Q: What is the target?

A: A lysozyme from Phreatobacter stygius, or possibly one domain of it.

Q: Here are the sequences.

Target: MIASPGAQHMTTSPKSAAATAGARNRPAKASLAAVQSVSREGLMELIGHEGIVQTRYKDSVGVWTIGVGHTKSAGPPNPVAFLGTMTIAEVYDLFRRDIAKYEADVRSVLTVAVSQTEFDALVSFHFNTGGIRRASLVQSLNAGDRQSAAAQFMNWSRPAEIIPRRKKEQKLFAQGHYSGGGKATVYPADADGKVKWNQGRIIDLASVLDRRAANTLETPAAAARPRTAARKDAARRASRSKLP

Starting minibinder: SIKKETKEFVAQVDEALAKYPKLKKYEKKFEENKKKILAIVKQDNPEGTLNQLTYSKHQLEKKMNFILEQ

Co-folded model of the target and the binder:
């Protein structure tokens, strides 16, 4: 029910998962132990795949957005009304909140324990593809066949622009190695919400998060390293109004 | 069946465009994306085509839900 005004409540609920996997429910006793969530490193890597815009901007269909694709449907703030600059720490915290529904979807399909790096890779995969409930990699993983599960990430390689990202997710799943180094690119947007994709600045998210009380870690572009824009194009195209 | 599933998805998009004035402003973009999704379903049906459809529908649903929440 995509079009209903209450669609965000329906889409944030694992109702389709409950309909097909209703017998598989995490027991209430797990509420005393930490429910598995994406690690700090995993969230930084996912943010690195997506990119950051600290001011409101228009996405590929012209809708006001902020941070890492945050929209009002995930809760406050409302990007239409957000006229300031969101700090990097605020962007990170907001995205951690926004990713919760994808984490829940991944947990709902797993029947085996997974490592932290495996979980991080699965959430990154699901955030990008929406495919966790149909992916053969999940079937292989639940059968204990991690080698096949890792290979089957590449069954999700169209359009070609997402292949570099899929390979990084595959490596994280198979080898436990994060590829992003805690880095992300911050893009400016103008007053009309047009993102300046050629003016990205690489930041060290890990350093910013370590210093969040001081909130002084963002150095202006004069100190910026050369952009790696070519490697980010696939992720940005995946979020544009034209489906690849 | 992929064709049935895709037809149902396209019908849901059409229903939303008819029902919600907020979406009419973006109708051209949604029609473009619907055409791409329908073109994908016309390909021979290997597993890669189904996965591509899932990805493409996911990207469009995110945009639609965002607009309806404004």
């Amino acid at each position: 029910m995509i079009a209903s005004p209450g669609a965000q409540h329906m889409t944030t609920s694992p109702k389709s998962a409950a309909a097909t996997a209703g017998a598989r429910n995490r027991p209430a006793k797990a509420s005393l132990a930490a429910v598995q969530s994406v690690s700090r490193e995993g969230l930084m890597e996912l943010i690195g795949h997506e990119g950051i815009v600290q001011t409101r901007y228009k996405d590929s269909v012209g809708v006001w957005t902020i941070g890492v694709g945050h929209t009002k449907s995930a809760g406050p703030p409302n990007p239409v009304a957000f006229l300031g600059t969101m700090t990097i720490a605020e962007v990170y915290d907001l995205f951690r909140r926004d990713i919760a529904k994808y984490e829940a979807d991944v947990r709902s399909v797993l029947t085996v324990a997974v490592s932290q790096t495996e979980f991080d890779a699965l959430v990154s995969f699901h955030f990008n593809t929406g495919g966790i409930r149909r992916a053969s990699l999940v079937q292989s993983l639940n059968a204990g066949d991690r080698q096949s599960a890792a290979a089957q990430f590449m069954n999700w390689s169209r359009p070609a622009e997402i292949i570099p990202r899929r390979k990084k997710e595959q490596k994280l799943f198979a080898q436990g190695h994060y590829s992003g180094g805690g880095k992300a690119t911050v893009y400016p947007a103008d007053a009309d919400g047009k993102v300046k994709w050629n003016q990205g600045r690489i930041i060290d998210l890990a350093s910013v998060l370590d210093r969040r009380a001081a909130n002084t870690l963002e150095t202006p572009a004069a100190a910026a390293r050369p952009r790696t824009a070519a490697r980010k194009d696939a992720a940005r195209r995946a979020s544009r109004s034209k489906l690849p | 069946s992929i064709k049935k599933e895709t037809k149902e998805f396209v019908a849901q998009v059409d229903e939303a465009l008819a029902k919600y004035p907020k979406l009419k402003k973006y109708e051209k973009k949604f029609e473009e994306n619907k055409k791409k999704i329908l073109a994908i379903v016309k390909q021979d049906n290997p597993e890669g085509t189904l996965n591509q459809l899932t990805y493409s529908k996911h990207q469009l649903e995110k945009k639609m839900n965002f607009i309806l929440e404004q």

Where do they meet?

A: The binder's third helix runs across a site that includes the target's V61 to V63, H126 to R134, and N155 to I162. All structures and outcomes here are computed predictions, not laboratory measurements. Each candidate is compared with the template, the best design so far.

Q: How does the binder mutation Q52E fare?

A: It ranks worse. Q52, in the third helix, rests against the target's R158. Glutamate could pair with that positive charge, yet the candidate has no reliably predicted placement, so contacts cannot explain the decline.

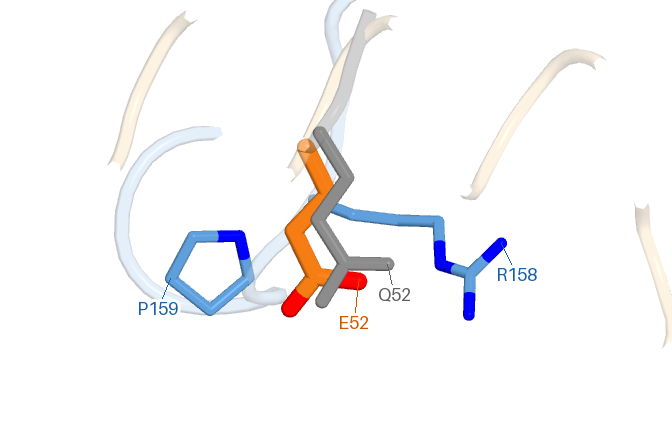
Q52E near the target's R158 and P159, with the old side chain gray, the new one orange and target residues blue. Throughout, dashed lines are the polar contacts of just the one model drawn; some don't hold up in repeat predictions, and the text doesn't count them.

Q: What about N51I with E69I?

A: The pair ranks worse, and its placement is uncertain. In the third helix, N51 hydrogen-bonds to the backbone of the target's N155 and touches W156, while E69 meets the target's S73. Isoleucine's side chain cannot hydrogen-bond, which may matter, but neither mutation is isolated.

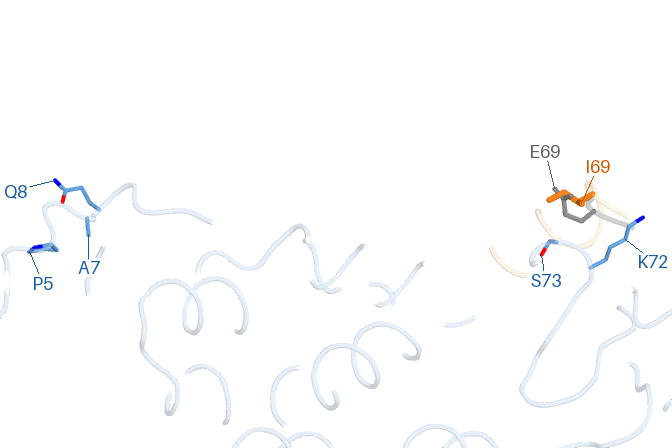
E69I near the target's K72 and S73.

Q: And Q52K with Y55R?

A: This candidate ranks worse, with no dependable docking. The ring of Y55, in the third helix, nestles among the target's N128, T129, P159 and I162. Losing it could hurt, as could adding positive charges near the target's R158.

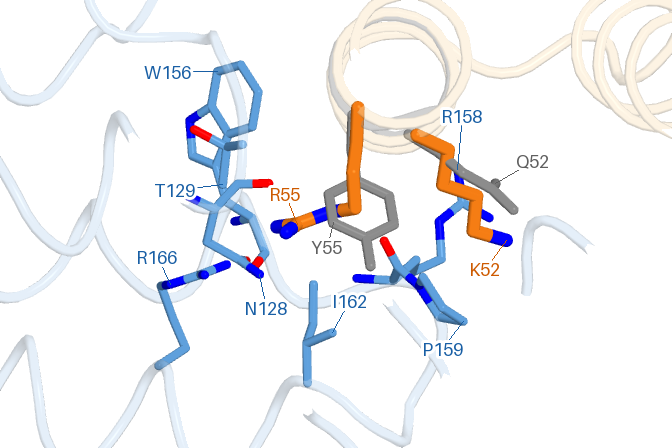
Y55R and Q52K laid onto the template's pose, near the target's N128, R158, P159 and I162.

Q: What does M64E do?

A: It ranks about the same. Neither side chain at this third-helix position keeps hold of the target. The binder shifts, and its Y26, F66 and I67 lose contact with the target's G62, T71 and V63 respectively, at no evident cost.

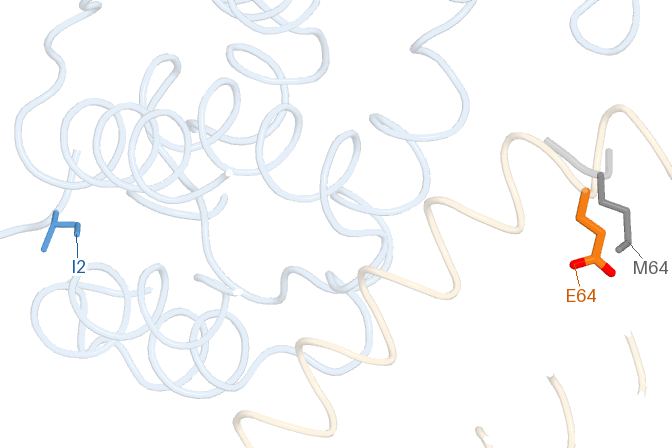
M64E beside the target's I2.

Q: How about F66L?

A: Leucine ranks worse. F66, late in the third helix, lies against the target's V63 and T71. A smaller side chain may cover that surface poorly, though the new placement is too uncertain to tell.

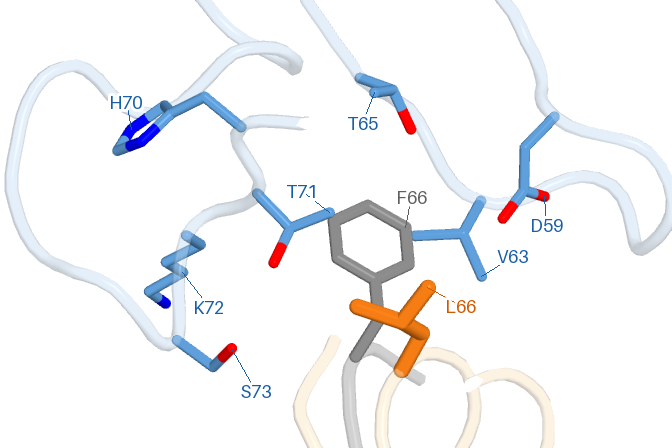
F66L near the target's V63, T71 and S73.

Q: What comes of Y20Q with K62F?

A: Together they rank worse, without a trustworthy placement. Y20 is in a binder loop with no lasting target contact, and K62, in the third helix, only grazes the target's Y102 and F127. Either mutation could be responsible.

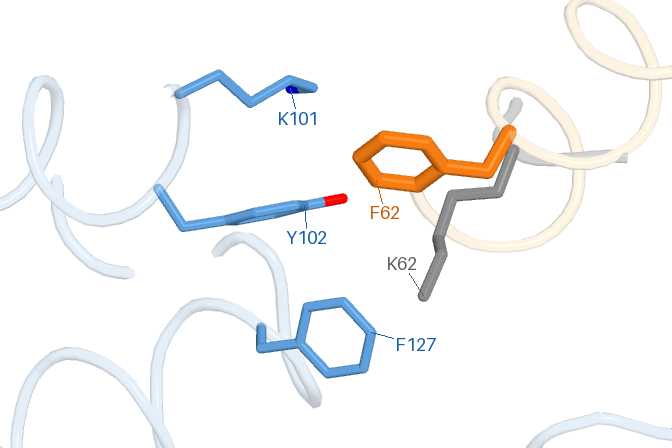
K62F laid onto the template's pose, near the target's K101, Y102 and F127.

Q: And F66I?

A: Isoleucine ranks worse too, and docking is again uncertain. Both replacements are hydrophobic, which suggests that the surface around the target's V63 favors phenylalanine's size or flat ring.

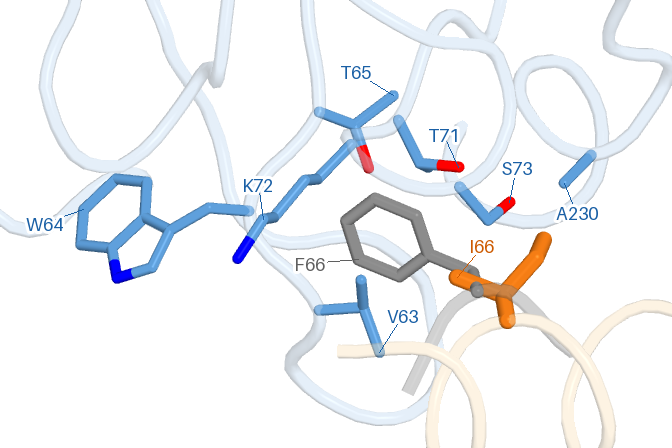
F66I near the target's V63, T71 and S73.

Q: What happens with N33H and Q52E?

A: They rank level with the template. The binder shifts, and E52 forms a salt bridge with the target's R158. Position 33, in the second helix, has no regular target contact before or after. Since Q52E alone ranks worse, H33 seems to offset it, in a way the contacts do not explain.

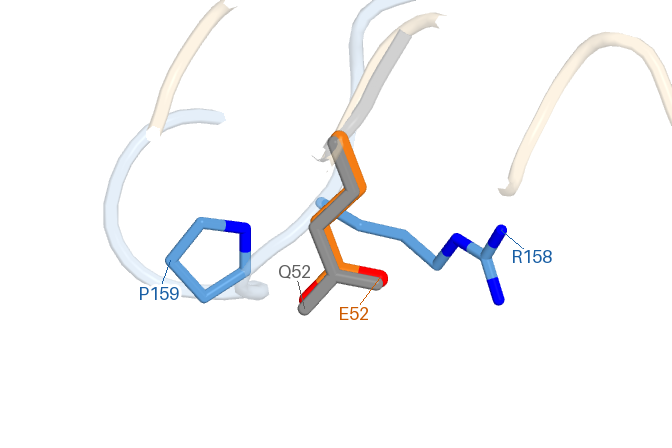
Q52E beside the target's R158 and P159.

Q: How does E5I do?

A: It ranks worse, with a doubtful placement. E5, in the first helix, has no persistent target contact in the template, so the cause is unclear.

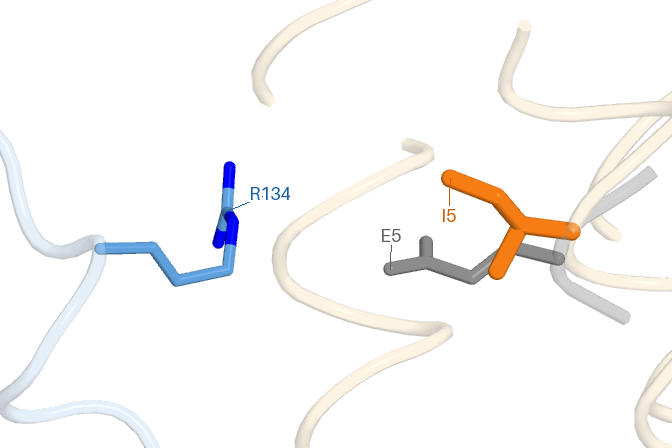
E5I near the target's R134.

Q: What about M64F?

A: This one ranks far better and becomes the template. Unlike methionine or glutamate here, phenylalanine settles against the target's V61, and covering that nonpolar side chain plausibly explains the gain. The binder moves, giving up contacts from its Y26, L50 and F66 to the target's G62, R134 and T71 respectively.

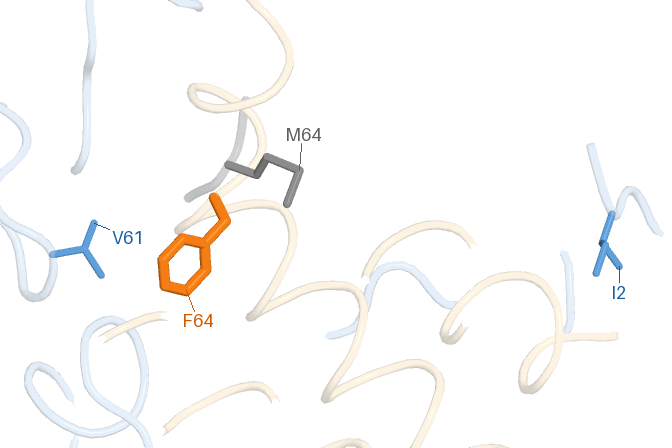
M64F with the target's I2 and V61.

Q: And G48A?

A: Alanine ranks far worse. G48, early in the third helix, just brushes the target's R158, whereas A48 presses against it. The binder shifts: its Q43 and K63 gain hydrogen bonds to the target's R158 and S60 respectively, and its L50 regains the target's R134. Despite these added contacts, the methyl group may force a less favorable fit.

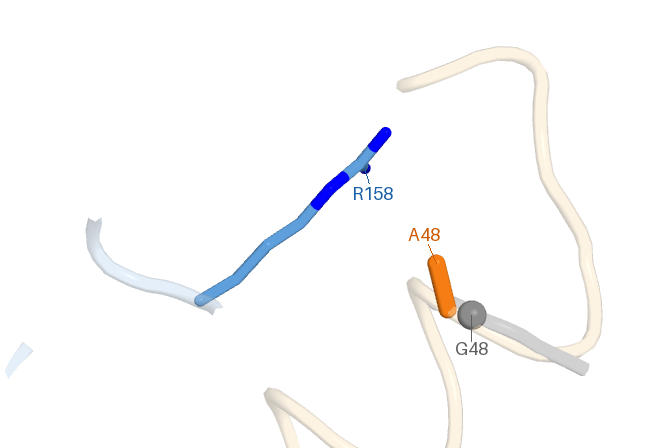
G48A beside the target's R158.

Q: What does K7L do?

A: It ranks better and is carried forward. Neither residue at this first-helix position consistently touches the target, but the binder repositions and its E5 gains a salt bridge with the target's R134. The benefit is presumably indirect.

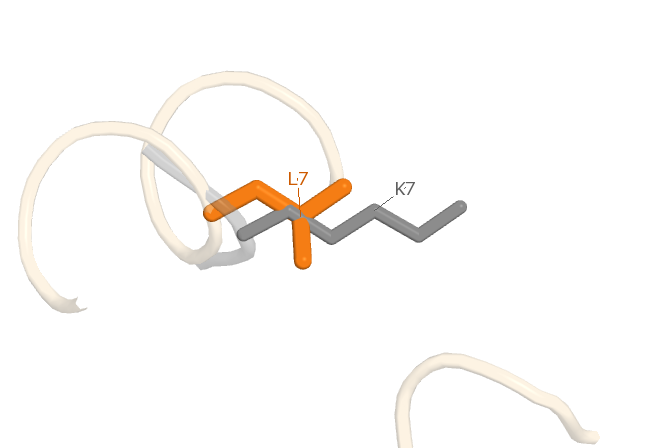
K7L, with no target residue close enough to draw.

Q: How do N51L and Y55K fare?

A: The pair ranks far worse and cannot be placed reliably. It removes both the side chain that bonds to the target's N155 backbone and the ring lying against the target's P159 and I162. Either loss could contribute.

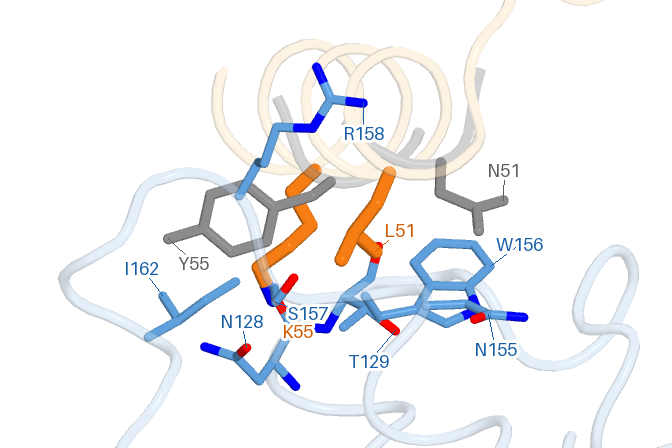
Y55K and N51L laid onto the template's pose, near the target's N128, N155, W156 and I162.

Q: What about K4E with P46S?

A: This candidate ranks better, so both mutations join the template. Position 4, in the first helix, and position 46, in a loop, have no sustained target contact before or after. The binder's E47 gains a hydrogen bond to the target's N155. Removing proline may free the neighboring backbone, but the two mutations' effects cannot be separated.

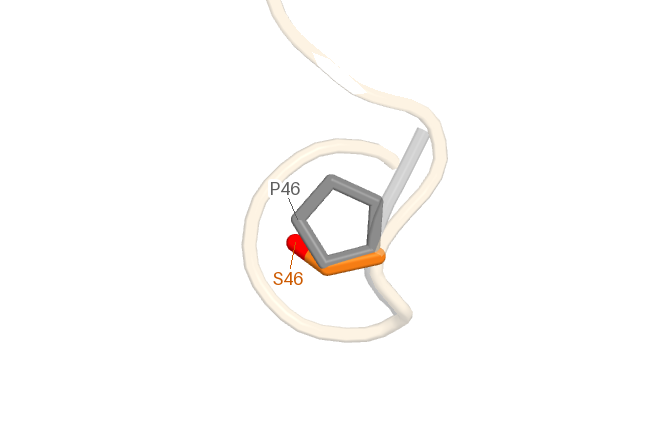
P46S, with no target residue close enough to draw.

Q: And E69S?

A: The ranking is essentially unchanged, and the template stays. E69 now touches and hydrogen-bonds to the target's S73, a contact the shorter serine loses. It apparently contributes little.

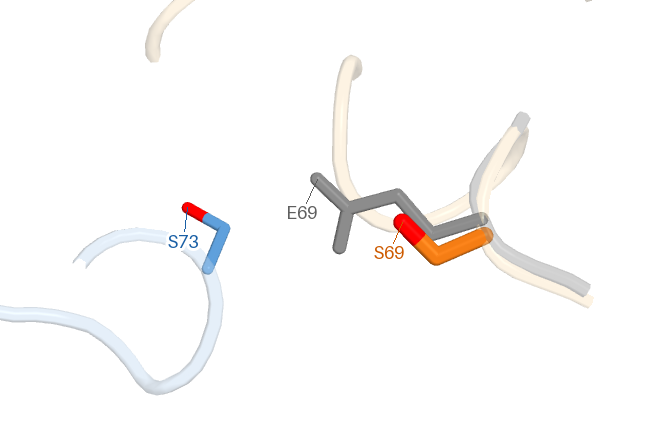
E69S near the target's S73.

Q: How about E47S?

A: It ranks about the same and is not kept. E47, at the start of the third helix, hydrogen-bonds to the target's S136 and N155, while serine holds neither. That casts doubt on the N155 bond as the reason K4E with P46S helps.

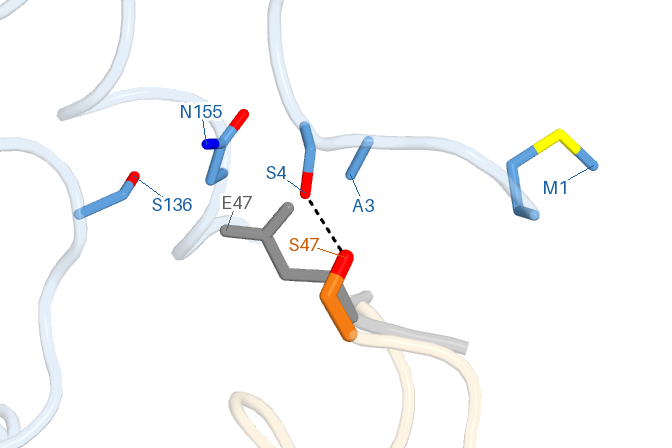
E47S near the target's S136 and N155.

Q: Which design is best overall?

A: The one carrying K4E, K7L, P46S and M64F. It ranks far better than the start, with a confidently predicted interface.

Final binder: SIKEETLEFVAQVDEALAKYPKLKKYEKKFEENKKKILAIVKQDNSEGTLNQLTYSKHQLEKKFNFILEQ

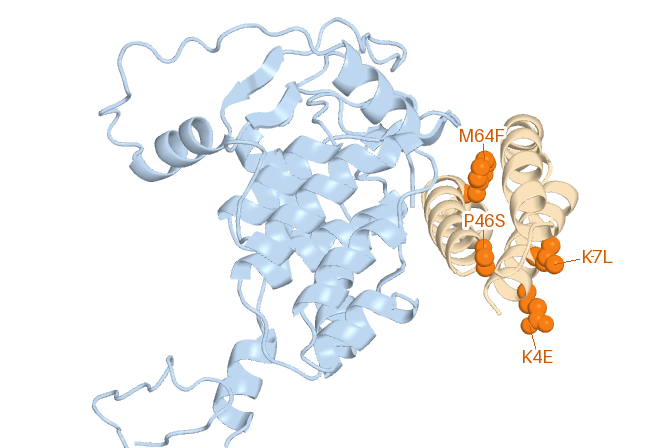
The final complex, with the target pale blue, the binder pale orange and side chains that differ from the start as orange spheres.

Q: What does this target want from a binder?

A: The predictions favor a third helix with aromatic rings at 64 and 66, against the target's V61 and V63, and glycine rather than alanine at 48, beside the target's R158. Q52 meets that same arginine, and glutamate there brings no advantage.

They also favor keeping N51, for its hydrogen bond to the target's N155 backbone, and Y55, against the target's P159 and I162, though both are changed only in pairs. The binder's H58, Q59 and K62 hydrogen-bond to the target's backbone at F127 and N128, and its T54 meets the target's R134 and W156, but none is tested alone.

Outside the third helix, the predictions prefer L7, glutamate over isoleucine at 5, and E4 with S46, while the hydrogen bonds from E47 and E69 look dispensable. They argue against leucine or isoleucine at 66, extra bulk at 48, and the tested pairs that make 51 hydrophobic or 55 positively charged.